A phenylalanine lies amid the binding site of the DUF1858 domain-containing protein from Desulfurobacteriaceae. Its ring shares the surface with an alanine, a histidine and nearby cysteines, along with charged glutamate, lysine and arginine side chains. Its partner here is a helical minibinder of 85 residues.

Target sequence: MKKLTLQMTLRECLEIFPQLEKELYSLIEECIYCEGFKEEPLEKVFKAHRLNPEKSLKKLLKALERKDV

Starting binder: SNEEVERVLEAIFEAVERELGEEEARRAREEDYDDYRIWAKSIVSLLKKGDSEEVRRRIRRHLRRASKNLSPEAAERLVEKLMRQ

Computed backbone of the complex, before any changes:
């Protein structure tokens, strides 16, 4: 069972957790679809967008909890 | 390619130096290099799509996201330079 982590690439995250598409879009906008970011770990994607990686991961995890209910 | 990424990176660092000063350019090259390189890779990918308003808009947004202190006018000048290469 795969868990959402900061080491997961953007592509892997969207493949495994497609329900996160809207939350990811709210964080990094159209870059969710950018070829240059898709194979980068989420940590690097968030840092490049000047976002705190740990806080951003928490937002994604909360979004997963809501979808599971 | 790596060569294309390095050309885009150098253009960005030159613009940062010209528009924001030597210290900001030093930080970009020495402290934030990896972040700028990720943005440069994405810009190279966009440049390969050709010259259109949509591509220009996306590159402009990339540049301002990579360096938040660049003015809209500075970002547009850099887009013009990148499209000519």
């Amino acid at each position: 069972m795969k868990k959402l982590t900061l080491q997961m690439t953007l592509r892997e995250c969207l493949e495994i957790f497609p329900q996160l598409e809207k939350e990811l879009y709210s964080l990094i906008e159209e870059c969710i679809y950018c070829e240059g970011f898709k194979e980068e770990p989420l940590e690097k994607v968030f840092k490049a967008h000047r976002l705190n990686p740990e806080k951003s991961l928490k937002k994604l995890l909360k979004a997963l909890e809501r979808k599971d209910v | 390619s790596n060569e294309e990424v390095e050309r885009v990176l150098e253009a960005i660092f030159e613009a940062v130096e010209r528009e924001l000063g030597e210290e900001e350019a030093r930080r970009a090259r020495e402290e934030d290099y990896d972040d700028y390189r990720i943005w440069a890779k994405s810009i190279v990918s966009l440049l390969k799509k050709g010259d259109s308003e949509e591509v220009r808009r996306r590159i402009r947004r990339h540049l301002r996201r990579a360096s938040k202190n660049l003015s809209p006018e500075a970002a547009e000048r850099l887009v013009e330079k990148l499209m000519r290469q």

All structures and changes in binding described here are a computational model's predictions rather than experimental observations.

In the starting design, the binder's second helix lays Ile38 and Trp39 against the target's Phe37 and Ala48, and pairs Lys41 with target Glu40. Its third helix offers arginines to target Glu29 and Glu30. Each trial makes replacements in the best binder so far, called the template, and is judged against it.

The first trial combines Asp35→Ile in the second helix with Lys68→Gln in a loop. Against the target, this form is predicted to perform better than the template. Where the aspartate rests only on target Ala48, the uncharged, branched isoleucine also reaches Lys47 and Arg50. Binder Asp32 gains a salt bridge to that arginine, while binder Ile38 leaves target Glu40. Position 68 grazes Arg50 before and after. The contacts point toward position 35 without isolating it, and both replacements enter the template.

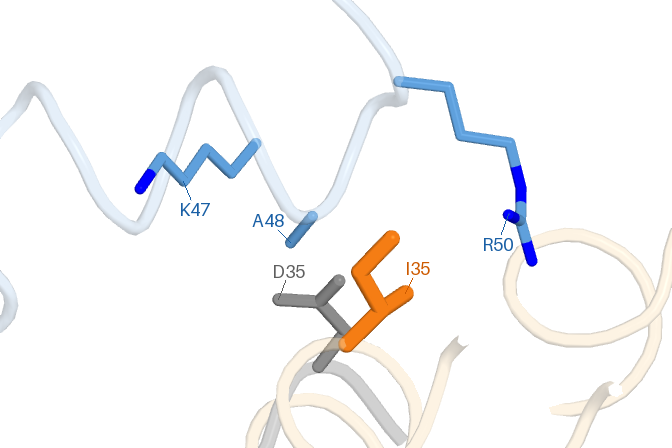
Asp35→Ile beside target Lys47, Ala48 and Arg50, with the old side chain gray, the new one orange and target residues blue. The close-ups each come from a single predicted structure, whose polar contacts are dashed; some don't hold up in repeat predictions, and the text doesn't count them.

The mutant carrying Glu4→Leu and Trp39→Lys is expected to bind the target far less avidly than the template. Position 4, in the first helix, has no lasting target contact to lose. The tryptophan, however, spreads across target Cys31, Phe37, Ala48 and His49 and hydrogen-bonds to the Ala48 backbone. No reliable bound arrangement emerges for the mutant, plausibly because a flexible, charged chain cannot stand in for a flat ring. Neither replacement is kept.

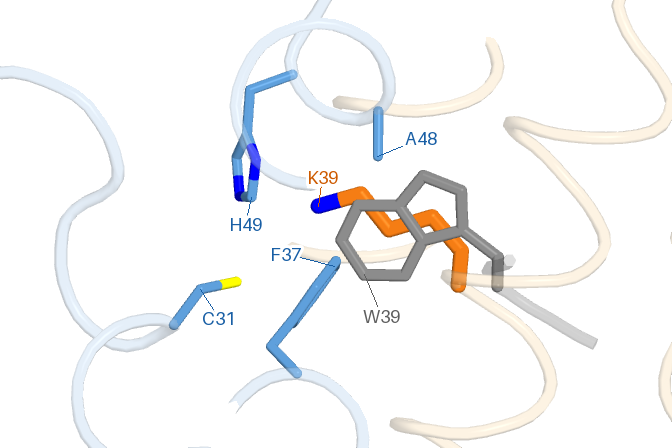
Trp39→Lys with target Cys31, Phe37, Ala48 and His49.

In this binder, Lys41→Arg with Arg57→Ala does not appreciably alter predicted binding. Arginine preserves the salt bridge from position 41 to target Glu40, suggesting that either positive group serves. Alanine at 57, in the third helix, gives up only a glancing contact with target Glu30. Binder Ile35 also parts from target Lys47, and binder Arg61 loses its bridge to target Glu29. The template stands.

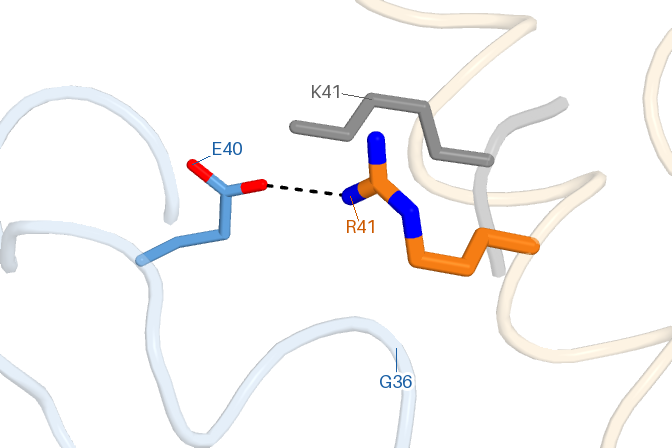
Lys41→Arg with target Gly36 and Glu40.

The next trial pairs Ala11→Ile with Trp39→His, a form computed to perform worse than the template. Position 11 stays clear of the target. Histidine retains the contact with target Phe37 and the hydrogen bond to the Ala48 backbone, but its smaller ring no longer nestles against Cys31, Ala48 or His49. Binder His62 now meets Phe37 and binder Arg65 meets His49, apparently without making up the difference. The pair is set aside.

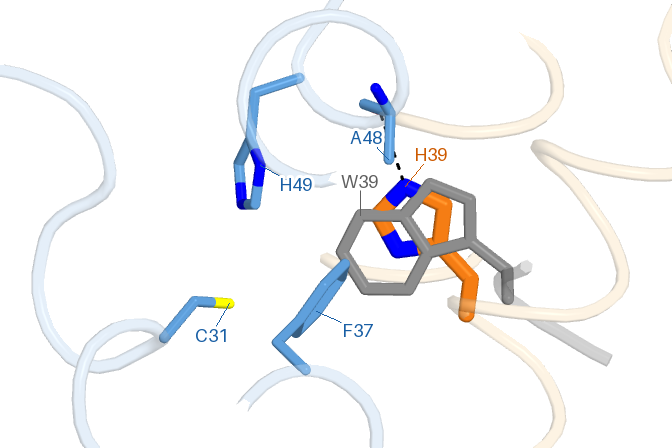
Trp39→His among target Cys31, Phe37, Ala48 and His49.

The Ile38→Leu, Ala66→Leu mutant is expected to bind much as the template does. Leucine at 38 remains on target Phe37 and Lys44 while trading Ala48 for Glu40. Position 66 keeps its backbone hydrogen bond to target Arg50, and its larger side chain finds nothing new. Elsewhere, binder Arg65 gains packing against target His49, while binder Ile35 and Trp39 lose some of theirs. The template is unchanged.

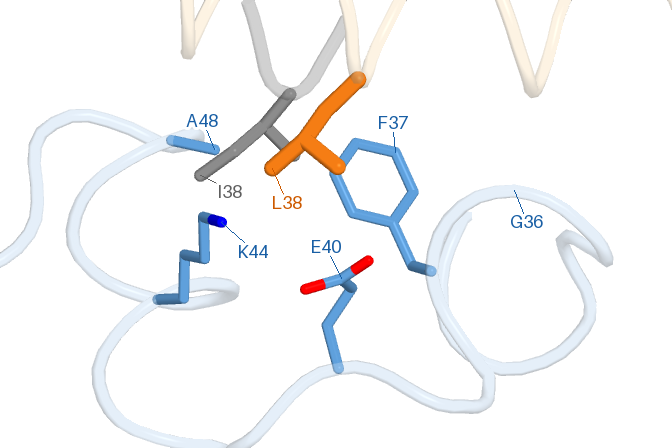
Ile38→Leu with target Gly36, Phe37, Glu40, Lys44 and Ala48.

Together, Trp39→Gln and Arg65→Thr reduce modelled binding. Glutamine still hydrogen-bonds to the backbone of target Ala48 but reproduces none of the tryptophan's packing, which suggests that the bond alone is insufficient. Threonine turns the arginine's fleeting contacts into packing against target His49 and a backbone hydrogen bond to Arg50. Target Phe37 gains binder His62 as a neighbour and loses binder Ser42. Neither replacement goes forward.

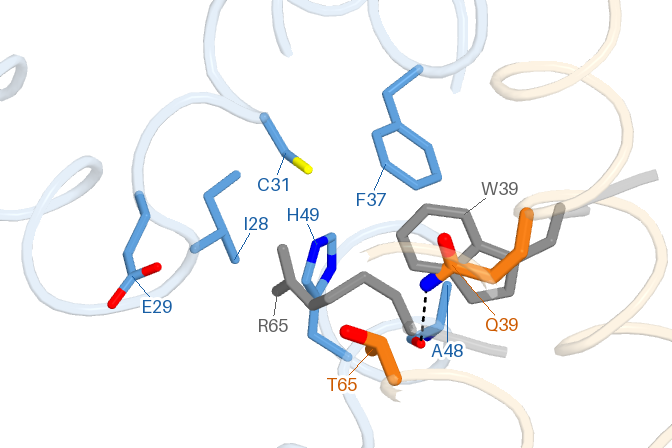
Trp39→Gln and Arg65→Thr with target Ile28, Glu29, Cys31, Phe37, Ala48 and His49.

With Trp39→His alone, the binder is predicted to perform worse than the template. Again the imidazole holds target Phe37 and the Ala48 backbone while surrendering the packing against Cys31, Ala48 and His49, and again binder Arg65 settles against His49. This time the cost belongs to position 39, probably because the smaller ring leaves surface uncovered in this template. Tryptophan stays.

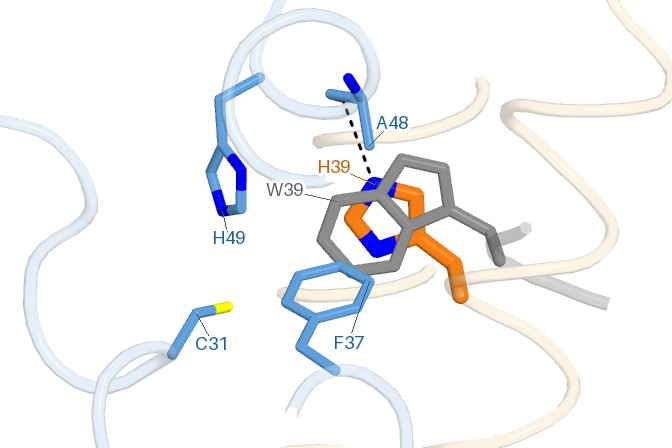
Trp39→His beside target Cys31, Phe37, Ala48 and His49.

The Trp39→Tyr, Arg65→Phe mutant is expected to bind less avidly than the template. It cannot be placed on the target with confidence, so its contacts are unknown. Tyrosine is aromatic but lacks the ring NH that tryptophan and histidine can offer to the backbone of target Ala48. The rigid phenylalanine at 65 could equally be responsible, and both are dropped.

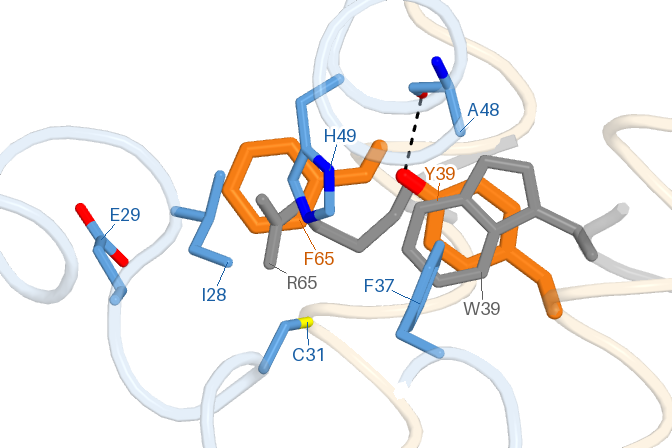
Trp39→Tyr and Arg65→Phe with target Ile28, Glu29, Cys31, Phe37, Ala48 and His49.

In the second helix, Ile38→Leu with Ser45→Glu boosts predicted binding. Leucine again lies against target Phe37, Glu40 and Lys44. The glutamate reaches target Glu35, where serine has no stable contact; since both partners are acidic, any benefit presumably comes from packing rather than charge. Leucine's earlier appearance in a neutral pair hints that position 45 matters, though neither replacement is tested alone. Both join the template.

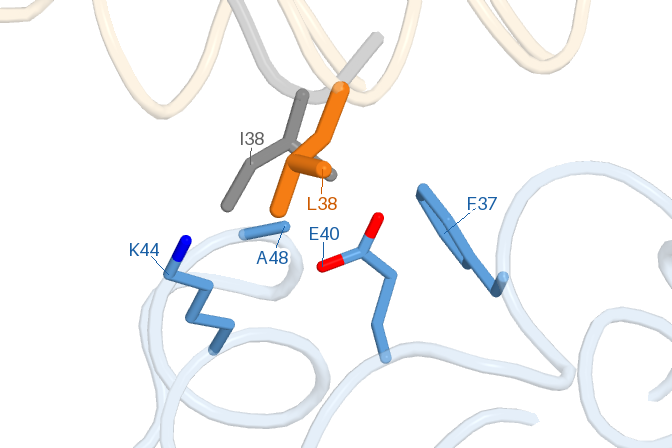
Ile38→Leu with target Phe37, Glu40, Lys44 and Ala48.

The following trial brings together Asp34→Glu, Trp39→His, Arg65→Ile and Leu70→Met, and this form is computed to perform better than the template. The longer acid at 34 makes a new salt bridge with target Lys44. Histidine, as before, keeps only target Phe37 and the Ala48 backbone, while isoleucine at 65 exchanges a salt bridge to target Glu29 for packing against His49. Position 70, in a loop, stays off the interface.

Binder Ser42 and Arg61 also gain hydrogen bonds to the backbones of target Gly36 and Ile28, respectively, although binder Arg37 approaches the like charge of target Lys44. A histidine that is costly alone thus belongs to a favorable combination, perhaps because the other changes compensate for it. All four replacements are carried forward.

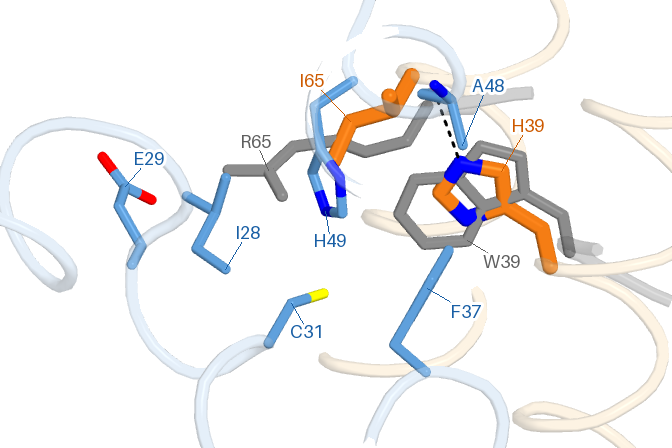
Trp39→His and Arg65→Ile with target Ile28, Glu29, Cys31, Phe37, Ala48 and His49.

The Ala66→Gln, Gln68→Asn mutant is expected to bind far less avidly than the template. The backbone hydrogen bond from position 66 to target Arg50 survives, but the shorter asparagine only brushes that arginine, against which the template's Gln68 now rests. Binder Ile35 loses it too. Looser packing around Arg50 may contribute, though these modest changes hardly explain so large a decline. The template is retained.

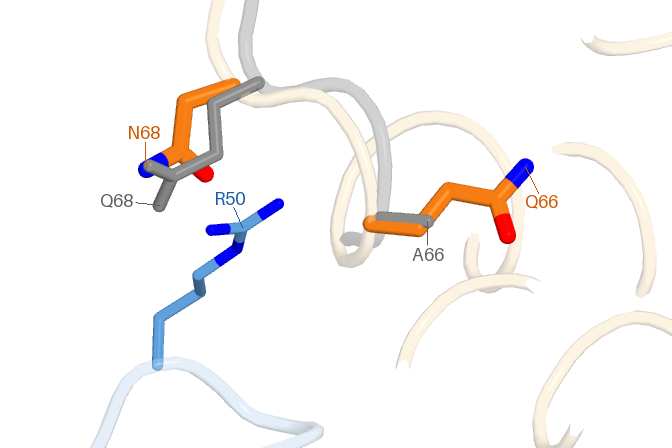
Ala66→Gln and Gln68→Asn beside target Arg50.

In this binder, the set Asp32→Ile, Glu34→Asp, Ile35→Met and Ala66→Ile reduces computed binding. Isoleucine at 32 cannot form the salt bridge to target Arg50, and the shortened acid at 34 scarcely reaches target Lys44. Positions 35 and 66 keep their contacts, and binder His39 gains one with target His49. The lost charge pairs are the likeliest cause, and the set is discarded.

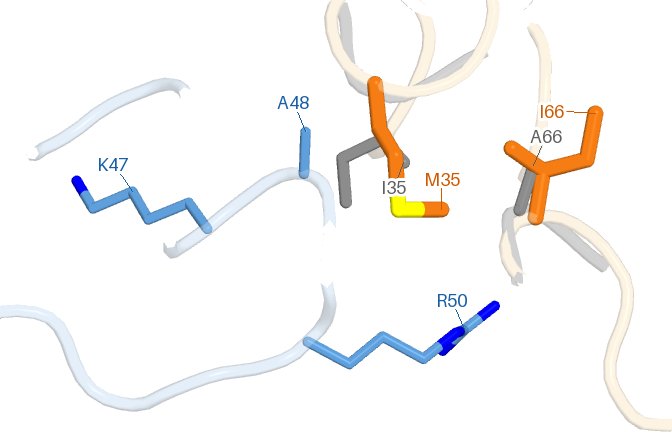
Ile35→Met and Ala66→Ile with target Lys47, Ala48 and Arg50.

Against the target, the Glu6→Asp, Gln68→Glu form is predicted to perform on a par with the template. Position 6 lies outside the interface. Glutamate at 68 preserves the packing against target Arg50 and adds a salt bridge, while binder Ile35 slips off that arginine. An exposed charge pair may return little more than the cost of displacing its water. Neither replacement is adopted.

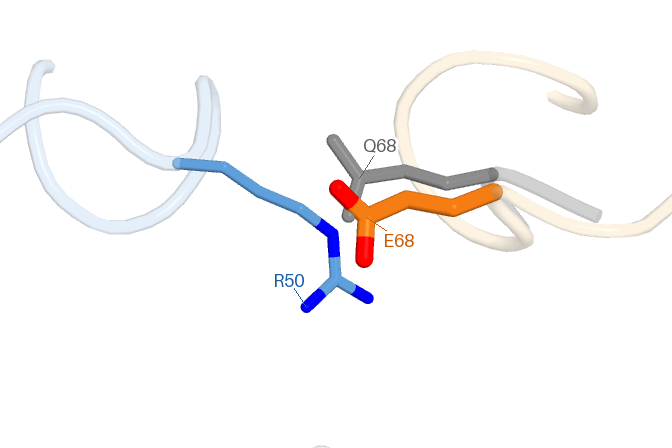
Gln68→Glu beside target Arg50.

The mutant bearing Glu34→Trp, Arg57→Asn, Arg58→Trp and Arg61→Tyr is expected to bind far less avidly than the template. Salt bridges vanish between position 34 and target Lys44, and between positions 57 and 61 and the target's Glu29–Glu30 patch. The hydrogen bonds to the backbones of target Ile28 and Gly36 go as well. In exchange, binder Trp58 covers target Glu30, Cys31 and Cys34, and binder Tyr61 meets Cys31 and hydrogen-bonds to target His49. Aromatic bulk seems a poor substitute for complementary charge here, and the template stands.

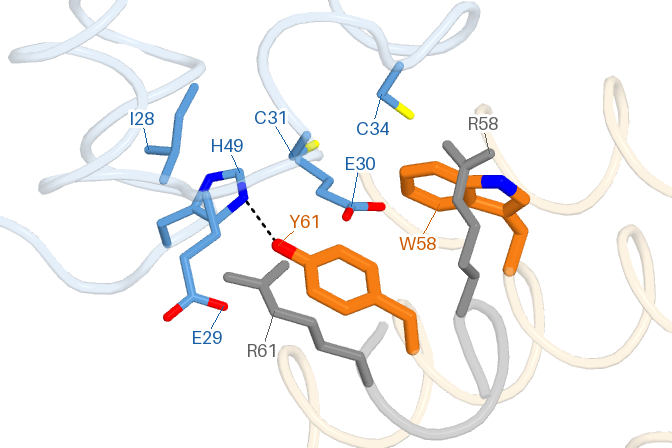
Arg61→Tyr and Arg58→Trp with target Ile28, Glu29, Glu30, Cys31, Cys34 and His49.

Combining Ile35→Arg with Leu38→Gln sharply reduces predicted binding. In the template, position 35 leans on target Ala48 and Arg50, and position 38 on target Phe37 and Glu40; the mutant yields no trustworthy complex. Arginine would bring positive charge toward Arg50, and glutamine would set a polar amide against Phe37. Either could do the damage, and neither is kept.

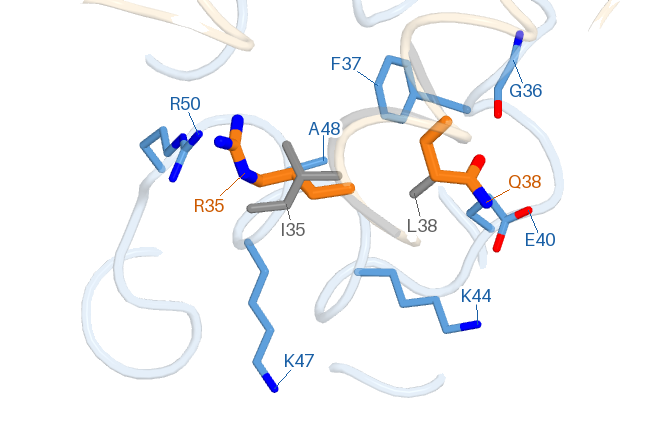
Leu38→Gln and Ile35→Arg laid onto the template's pose, with target Gly36, Phe37, Glu40, Lys44, Lys47, Ala48 and Arg50.

With Ile35→Thr alone, the binder is modelled to perform better than the template. Threonine keeps the contact with target Ala48 and relinquishes Arg50, so the contacts do not account for the gain. One possibility is that a small branched residue, bearing both a methyl and a hydroxyl, suits an alanine flanked by charged neighbours. The replacement is adopted.

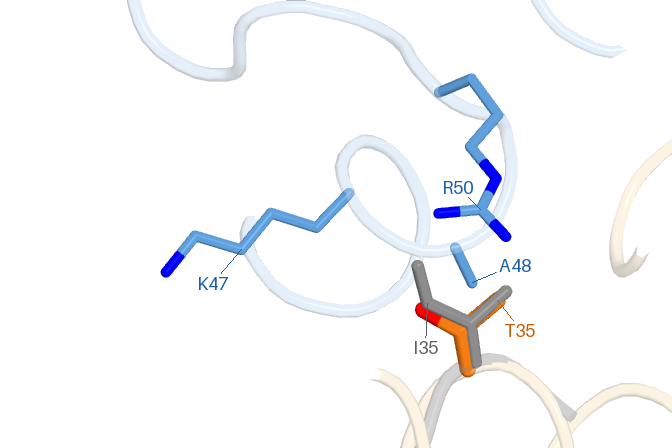
Ile35→Thr with target Lys47, Ala48 and Arg50.

This threonine variant is the best design overall, predicted to bind far better than the starting one through a confidently modelled interface. Relative to the start, it carries Asp34→Glu, Asp35→Thr, Ile38→Leu, Trp39→His, Ser45→Glu, Arg65→Ile, Lys68→Gln and Leu70→Met.

Final binder: SNEEVERVLEAIFEAVERELGEEEARRAREEDYETYRLHAKSIVELLKKGDSEEVRRRIRRHLRIASQNMSPEAAERLVEKLMRQ

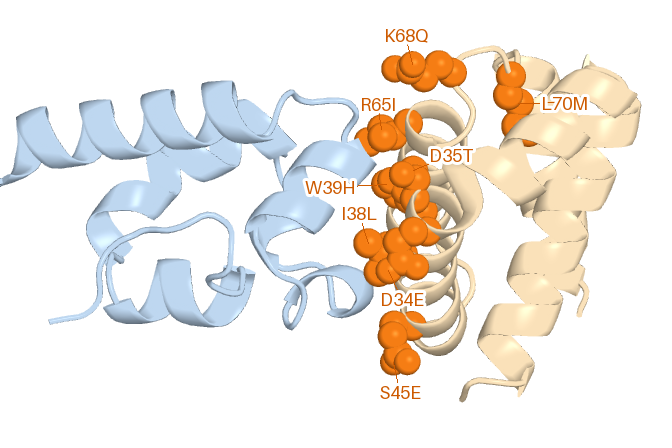
The whole final complex, with the target pale blue, the binder pale orange and side chains that differ from the start as orange spheres.

The predictions favor a binder that covers target Phe37 and Ala48 with uncharged side chains: threonine at 35, an aliphatic residue such as leucine at 38, and at 39 a ring that can hydrogen-bond to the Ala48 backbone. Tryptophan wins the direct comparison there, and histidine advances only in a combination that includes isoleucine at 65 against target His49.

Around this core, they favor complementary charge and sufficient reach. The binder's Asp32 and Glu34 face target Arg50 and Lys44, its lysine or arginine at 41 faces target Glu40, and its Arg57 and Arg61 face target Glu30 and Glu29. Binder Glu45 extends the packing to target Glu35, while a backbone hydrogen bond at 66 and glutamine or glutamate at 68 hold target Arg50. Judging mostly from combined replacements, the things to avoid are lysine or glutamine at 39, arginine at 35 with glutamine at 38, glutamine at 66 with asparagine at 68, and trading the surrounding salt bridges for hydrophobic bulk.